The binder, an antibody Fv, covered a surface of a DUF1653 domain-containing protein made up of several loops and the strands beside them, where nonpolar side chains lay among charged residues and exposed backbone. All structures and binding outcomes described here were computed, not measured.

Target sequence: MAIQSGAQGTEQVHSTSGAEQLPFRLGVYEHFTGNQYQVDGFGRLVFGDGEQENVGEQVVVYHALFTSPRYGEQAVWIRPVDNFTEEIVIDGRTVQRFRYVGEHPSDE

Starting Fv: VH: QVQLQESGPGLVKPSQTLSLTCSFSGFSGIDRLFPWGWIRQPSGKGLEWLAYIDYENYTDYNPSLKSRLTISKDTSKNQVSLKITSVTAADTAVYFCARSAGQRFGYWGQGTLVTVSS VL: DIQMTQSTSSLSASVGDRVTITCRASQRIRRFLAWYQQKPGKAVKLLIYYASTLHSGVPSRFSGSGSGTDYTLTISSLQQEDFATYFCQQDEITPWTFGQGTKLEIK

Structure prediction before any mutation:
Amino acid sequence: MAIQSGAQGTEQVHSTSGAEQLPFRLGVYEHFTGNQYQVDGFGRLVFGDGEQENVGEQVVVYHALFTSPRYGEQAVWIRPVDNFTEEIVIDGRTVQRFRYVGEHPSDE
Amino acid sequence: QVQLQESGPGLVKPSQTLSLTCSFSGFSGIDRLFPWGWIRQPSGKGLEWLAYIDYENYTDYNPSLKSRLTISKDTSKNQVSLKITSVTAADTAVYFCARSAGQRFGYWGQGTLVTVSS
Amino acid sequence: DIQMTQSTSSLSASVGDRVTITCRASQRIRRFLAWYQQKPGKAVKLLIYYASTLHSGVPSRFSGSGSGTDYTLTISSLQQEDFATYFCQQDEITPWTFGQGTKLEIK
Repeated sequence: MAIQSGAQGTEQVHSTSGAEQLPFRLGVYEHFTGNQYQVDGFGRLVFGDGEQENVGEQVVVYHALFTSPRYGEQAVWIRPVDNFTEEIVIDGRTVQRFRYVGEHPSDE
Repeated sequence: QVQLQESGPGLVKPSQTLSLTCSFSGFSGIDRLFPWGWIRQPSGKGLEWLAYIDYENYTDYNPSLKSRLTISKDTSKNQVSLKITSVTAADTAVYFCARSAGQRFGYWGQGTLVTVSS
Repeated sequence: DIQMTQSTSSLSASVGDRVTITCRASQRIRRFLAWYQQKPGKAVKLLIYYASTLHSGVPSRFSGSGSGTDYTLTISSLQQEDFATYFCQQDEITPWTFGQGTKLEIK
């Protein structure tokens, strides 16, 4: 069993036993329409149903790096991991929905 | 590859409405998911952004002309249109349509000259 | 409105030269800056967006840099086909605005 980092402060703890790996790397992704987003993290949909808690699909949380005329600054989005990572086919052309571009640039 | 062609009247009299159409071809279904815009360039001058329309028909306009502008899209005809009401000589320019790549303009037409003259 | 200024309106250079074109915004634009190439009789081409990202199909001799208010376009080894007018554009906030252009001419 390996503990890479963690505890209080700035450390992170990673477990290699039974723990989920990140579905894909964090960083900057470009949507096929040309705007860029920062992938911030992952989660699972969870919702209640009367007397039960339902754990749903894995999702990615990401935010716009641009100011949208419609949605404003740094809009936050959530979608299923499988949808984020898929290649799509439109009129016979195959494209990545989101293409990895690099790590988040340094603050200006 | 995507091709864009502006079509317009060439000459318009002051106070009339200028109507422009951009026809696009070579498009796949994915290309219809991109936003569109209009930009103009008066002779010997810089470029001026006019209008933007997105995939869901949300529009935004240059506020200096907003009350006179209307952008619209007809995806069944592969067309984007711009109207400018109450034109003056200041509206004389080459008019370009363009497909956005994000919030910048990835593909441009060749432009069409519109002259506003008595 | 954010004013974009290209202080050099015309620049002479020779094939093979390294050329730098500058652009300044009247306020911070968070790297939301694009570069365009315009030639007479041809469609305008997007070269660079988000300050430094090459648009698809653009030769690697083009590069962009900058942050805050000051941005540059660099052509590392000028080719015959690169003589044109170059515009910057901010896409931080509407109205999106363009610089006046820098015409790159044969020396």

Binder residues are marked HC (heavy chain) or LC (light chain) and numbered sequentially along each chain. Each variant was compared with the parent sequence, meaning the best design up to that point.

Trial 1 set LC Phe32Asp against the parent sequence, and predicted binding favored the parent. The phenylalanine, in CDR-L1, had rested against target Leu65 and Phe66. The variant could not be placed reliably on the target, but a carboxylate would presumably be a poor partner for these hydrophobic residues.

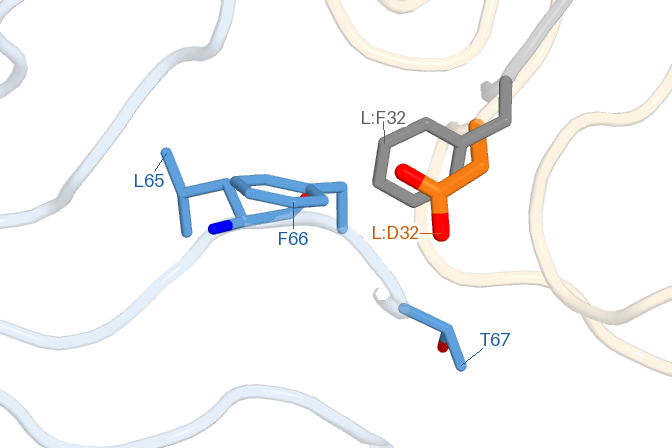
LC Phe32Asp near target Leu65, Phe66 and Thr67, with the old side chain in gray, the new one in orange and target residues in blue. Here and below, any dashes link polar atoms that lie close in one sampled model; the text goes by what most predictions agree on, which may be fewer bonds.

In trial 2, the LC Thr94Met variant was predicted to bind less avidly than the parent sequence. The CDR-L3 threonine had only grazed target Pro69. The longer methionine may have been hard to accommodate, although the modeled complex was too uncertain to show this.

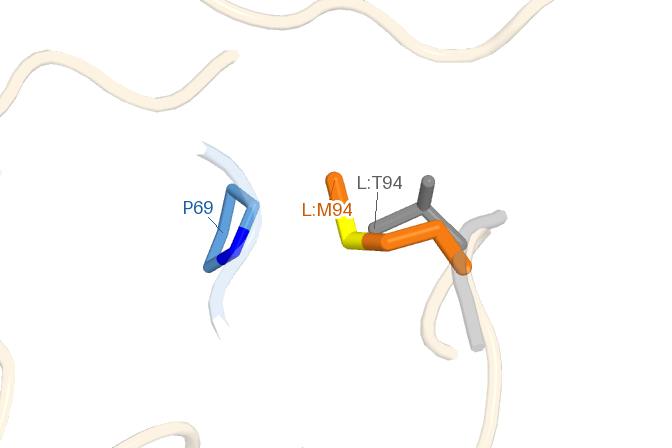
LC Thr94Met beside target Pro69.

In trial 3, modeling suggested that, upon HC Ala101Phe, the binder gained considerable affinity. The CDR-H3 alanine had scarcely reached target Thr33 and Gly34, whereas the phenyl ring lay against both. Glycine leaves its backbone exposed, which probably offered a good seat for a flat ring. A like-charge approach between LC Glu92 and target Glu73 also disappeared. The substitution was carried forward.

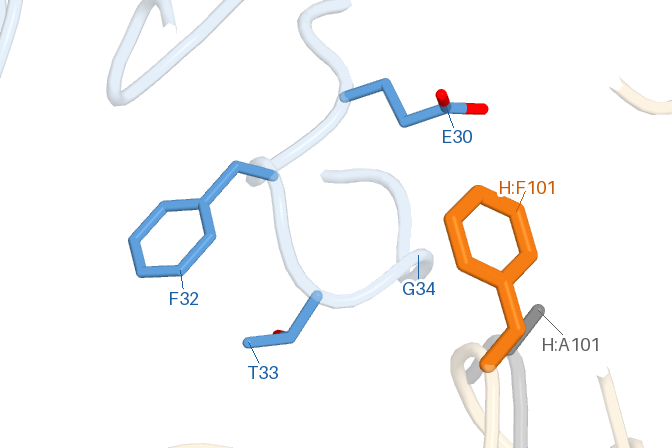
HC Ala101Phe with target Glu30, Phe32, Thr33 and Gly34.

Trial 4 compared HC Phe101Ser with the parent sequence, and the advantage in predicted binding went to the parent. Like alanine, serine made only marginal contact with target Thr33 and Gly34, and LC Glu92 again approached target Glu73. A small side chain apparently left this patch uncovered.

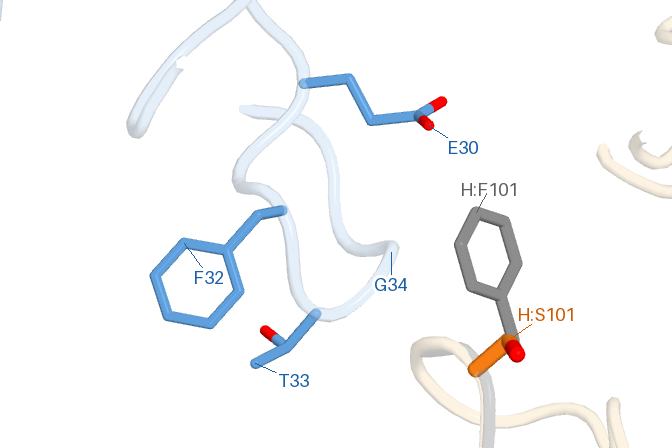
HC Phe101Ser with target Glu30, Phe32, Thr33 and Gly34.

In trial 5, the variant with HC Gly102Ala and LC Glu92Tyr was expected to bind far less avidly than the parent sequence. The CDR-H3 alanine kept glycine's backbone hydrogen bond to target Thr33 and added contact with target Gly34 and Asn35, but neighboring HC Gln103 lost its hydrogen bond to the target Thr67 backbone. In CDR-L3, the glutamate had brushed target Thr67, while tyrosine found no stable partner. The added methyl may have shifted CDR-H3, though neither substitution was tested alone.

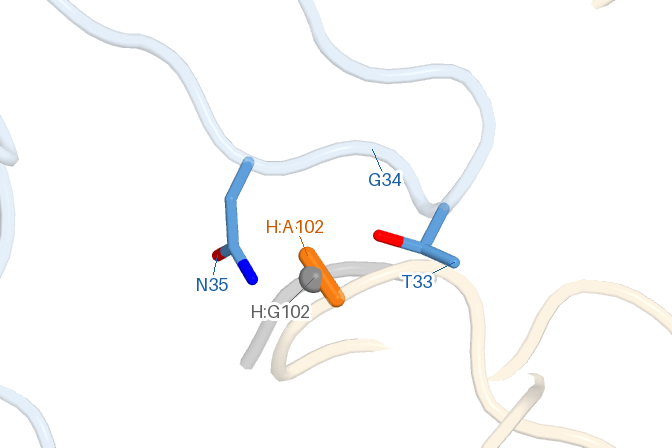
HC Gly102Ala beside target Thr33, Gly34 and Asn35.

In trial 6, modeling suggested that, upon LC Arg31Leu and LC Tyr49Lys, the binder lost substantial affinity. The CDR-L1 arginine had lain against target Ser106 and hydrogen-bonded to its backbone, whereas leucine only skimmed that region. The framework tyrosine had both contacted and hydrogen-bonded to target Glu30, which lysine hardly reached despite its complementary charge. New contact between LC Tyr50 and target Gln36 evidently did not offset these losses.

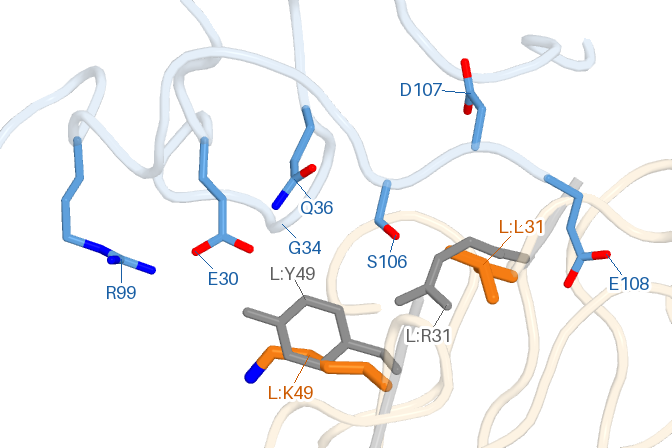
LC Arg31Leu and LC Tyr49Lys with target residues including Glu30, Gln36 and Ser106.

Trial 7 set HC Gly102Ser plus LC Tyr49Glu against the parent sequence, and predicted binding strongly favored the parent. The original residues had hydrogen-bonded to target Thr33 and Glu30, respectively. No dependable binding geometry emerged for the variant, so crowding by serine and repulsion between the glutamates remained conjectures.

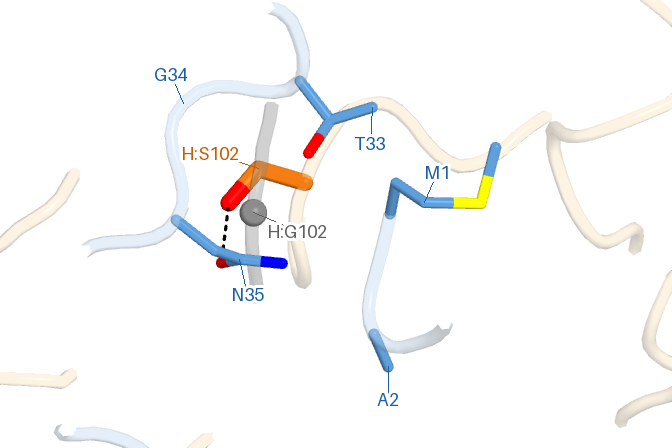
HC Gly102Ser with target residues including Thr33, Gly34 and Asn35.

In trial 8, the variant with HC Arg104Asn and LC Arg30His was predicted to bind much less avidly than the parent sequence. HC Arg104, in CDR-H3, had hydrogen-bonded to the target Gly34 backbone, while LC Arg30 had lightly touched target Leu65 to Thr67 and Asp107. Neither replacement maintained contact, plausibly for lack of reach. HC Gln103 also lost its bond to the target Thr67 backbone while gaining one to target Asn35.

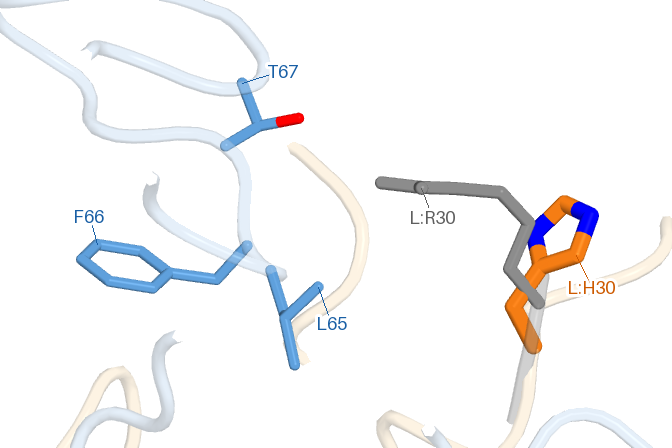
LC Arg30His near target Leu65, Phe66 and Thr67.

In trial 9, modeling indicated that, with LC Phe32Tyr and LC Glu92Tyr, the binder lost affinity. LC Tyr32 preserved the ring contacts with target Leu65 and Phe66 and added a hydrogen bond to the backbone of the former. LC Tyr92, like the glutamate, merely grazed target Thr67, and LC Ser67 lost contact with target Glu108. These changes did not clearly explain the result.

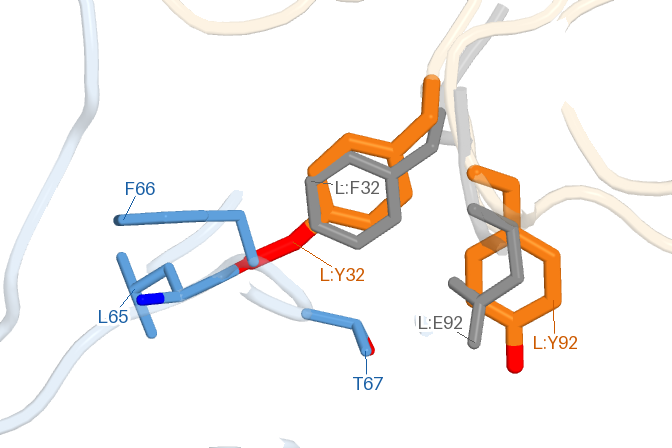
LC Phe32Tyr and LC Glu92Tyr near target Leu65, Phe66 and Thr67.

Trial 10 compared HC Tyr58Trp with the parent sequence, and the advantage in predicted binding went to the variant. This CDR-H2 position gave up a hydrogen bond to the target Pro69 backbone but stayed against target Pro69 and Arg70, which the broader indole may have covered better. Elsewhere, LC Thr94 settled against target Pro69, and LC Arg30 gained contact and a backbone hydrogen bond with target Glu108. The substitution was carried forward.

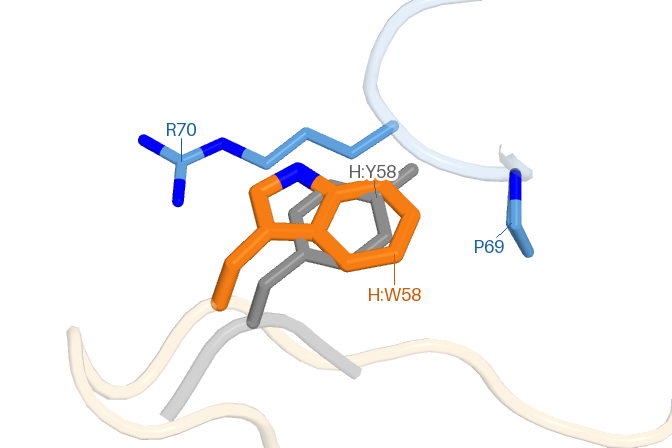
HC Tyr58Trp beside target Pro69 and Arg70.

In trial 11, the HC Asp31Val variant was expected to bind about as well as the parent sequence. Valine removed a negative charge in CDR-H1 close to target Asp91 but made little contact itself, and LC Arg30 lost its backbone bond to target Glu108. The effects may have canceled, and the parent was kept.

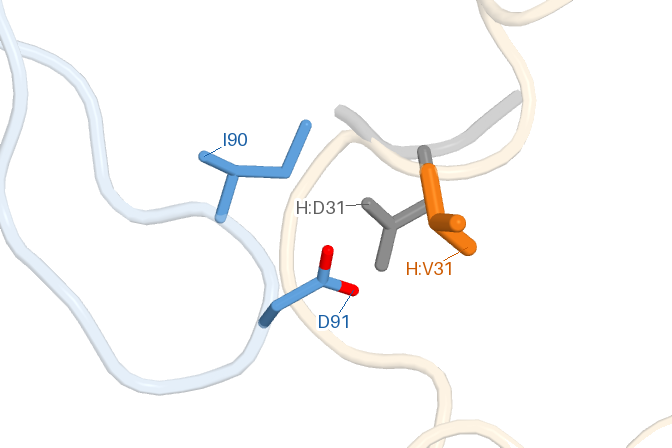
HC Asp31Val near target Ile90 and Asp91.

In trial 12, modeling suggested that, upon HC Phe101Ile, the binder lost affinity. Isoleucine only skimmed target Thr33 and Gly34, where the ring had sat closely. Hydrophobicity alone therefore seemed insufficient, and the reach or flatness of phenylalanine probably mattered.

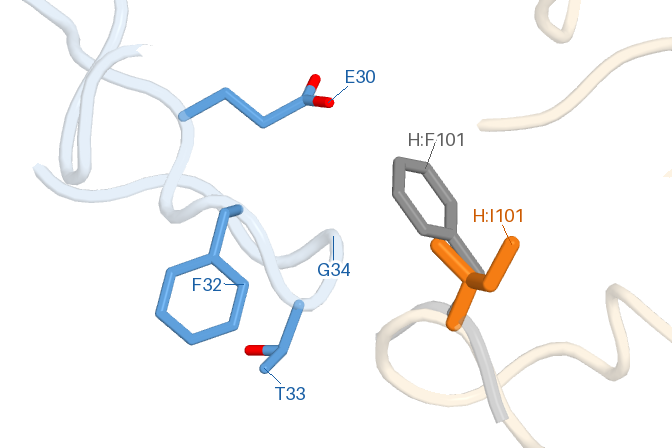
HC Phe101Ile with target Glu30, Phe32, Thr33 and Gly34.

Trial 13 set HC Ile30Met plus LC Glu92Ser against the parent sequence, and predicted binding was a tie. In CDR-H1, methionine retained isoleucine's contact with target Phe32 and traded target Ile90 for Ile88, seemingly an even hydrophobic exchange. Serine touched target Thr67 as faintly as glutamate had. Neither substitution was kept.

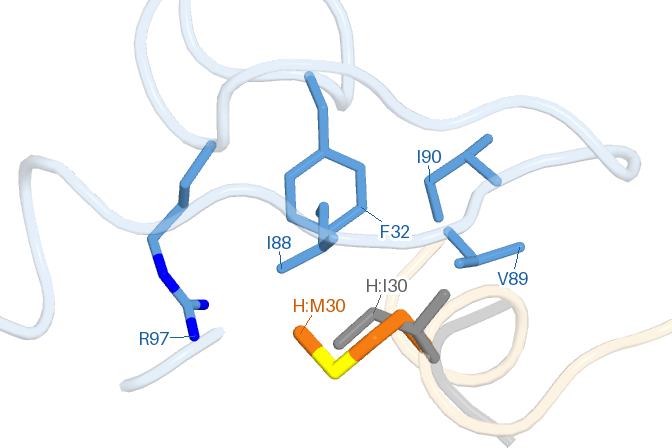
HC Ile30Met with target residues including Phe32, Ile88 and Ile90.

In trial 14, the variant with HC Ile30His and HC Asp60Leu was predicted to bind more avidly than the parent sequence. Histidine lay against target Ile88 instead of target Phe32 and Ile90. In CDR-H2, leucine rested on target Pro69, a nonpolar ring that aspartate had hardly reached. HC Asp31 gained a hydrogen bond to the target Asp91 backbone, while LC Arg30 and LC Gly68 lost backbone bonds to target Glu108. Better burial of the proline was a plausible contribution, but the two substitutions were not separated. Both were carried forward.

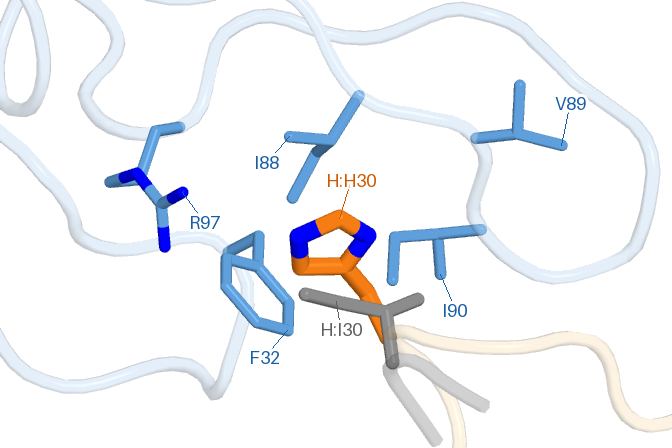
HC Ile30His with target residues including Phe32, Ile88 and Ile90.

In trial 15, modeling suggested that, upon HC Asp31Ser, the binder retained its affinity. Serine only brushed target Ile90 and Asp91, giving up both the hydrogen bond to the latter's backbone and the unfavorable pairing of negative charges. The two changes may have balanced, and the parent sequence was kept.

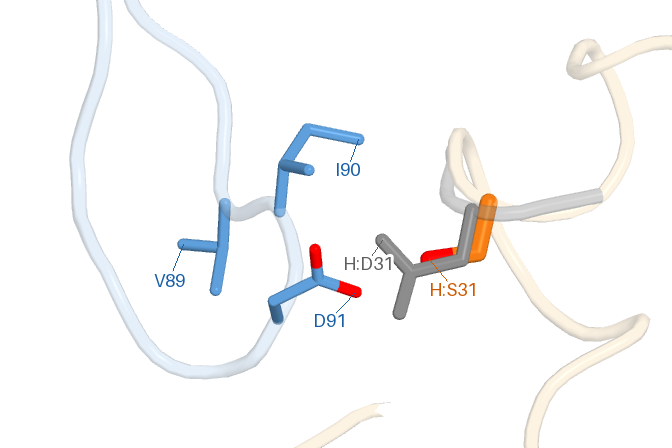
HC Asp31Ser near target Val89, Ile90 and Asp91.

The best design overall combined HC Ile30His, HC Tyr58Trp, HC Asp60Leu and HC Ala101Phe with an unchanged LC, and was predicted to bind far better than the starting Fv.

Final Fv: VH: QVQLQESGPGLVKPSQTLSLTCSFSGFSGHDRLFPWGWIRQPSGKGLEWLAYIDYENWTLYNPSLKSRLTISKDTSKNQVSLKITSVTAADTAVYFCARSFGQRFGYWGQGTLVTVSS VL: DIQMTQSTSSLSASVGDRVTITCRASQRIRRFLAWYQQKPGKAVKLLIYYASTLHSGVPSRFSGSGSGTDYTLTISSLQQEDFATYFCQQDEITPWTFGQGTKLEIK

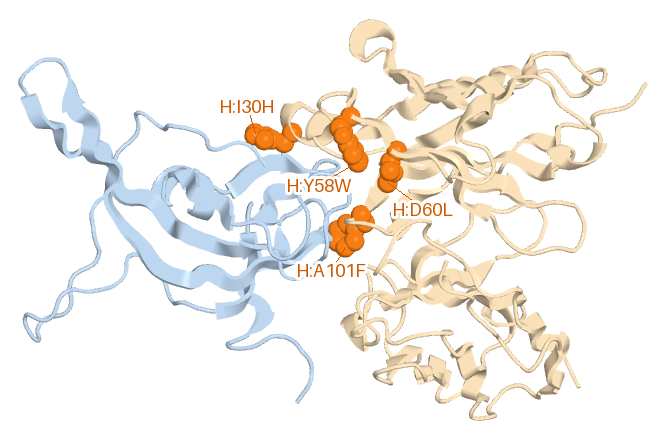
The whole final complex, with the target in pale blue, the binder in pale orange and side chains that differ from the start as orange spheres.

Taken together, the predictions favored aromatic side chains against two target loops. Over target Thr33 and Gly34, HC position 101 did better with phenylalanine than with alanine, serine or isoleucine. At target Pro69 and Arg70, HC position 58 did better with tryptophan than with tyrosine. HC Leu60, LC Thr94 and LC Trp96 also surrounded that proline, while HC Asp54 and HC Glu56 formed salt bridges to the arginine. HC Leu60 was supported only in combination with HC His30, which lay on target Ile88.

The predictions also favored keeping LC Phe32 against target Phe66 and avoiding aspartate there or methionine at LC position 94. On the evidence of paired substitutions only, they favored retaining HC Gly102, HC Arg104, LC Arg30, LC Arg31 and LC Tyr49, along with the hydrogen bond from HC Gln103 to the target Thr67 backbone. HC position 31 tolerated valine or serine, and LC position 92 accepted serine in one pair, though both pairs with tyrosine there fared worse. An added hydrogen bond or a complementary charge did not ensure better predicted binding, which more often accompanied close contact between a large nonpolar side chain and a target loop.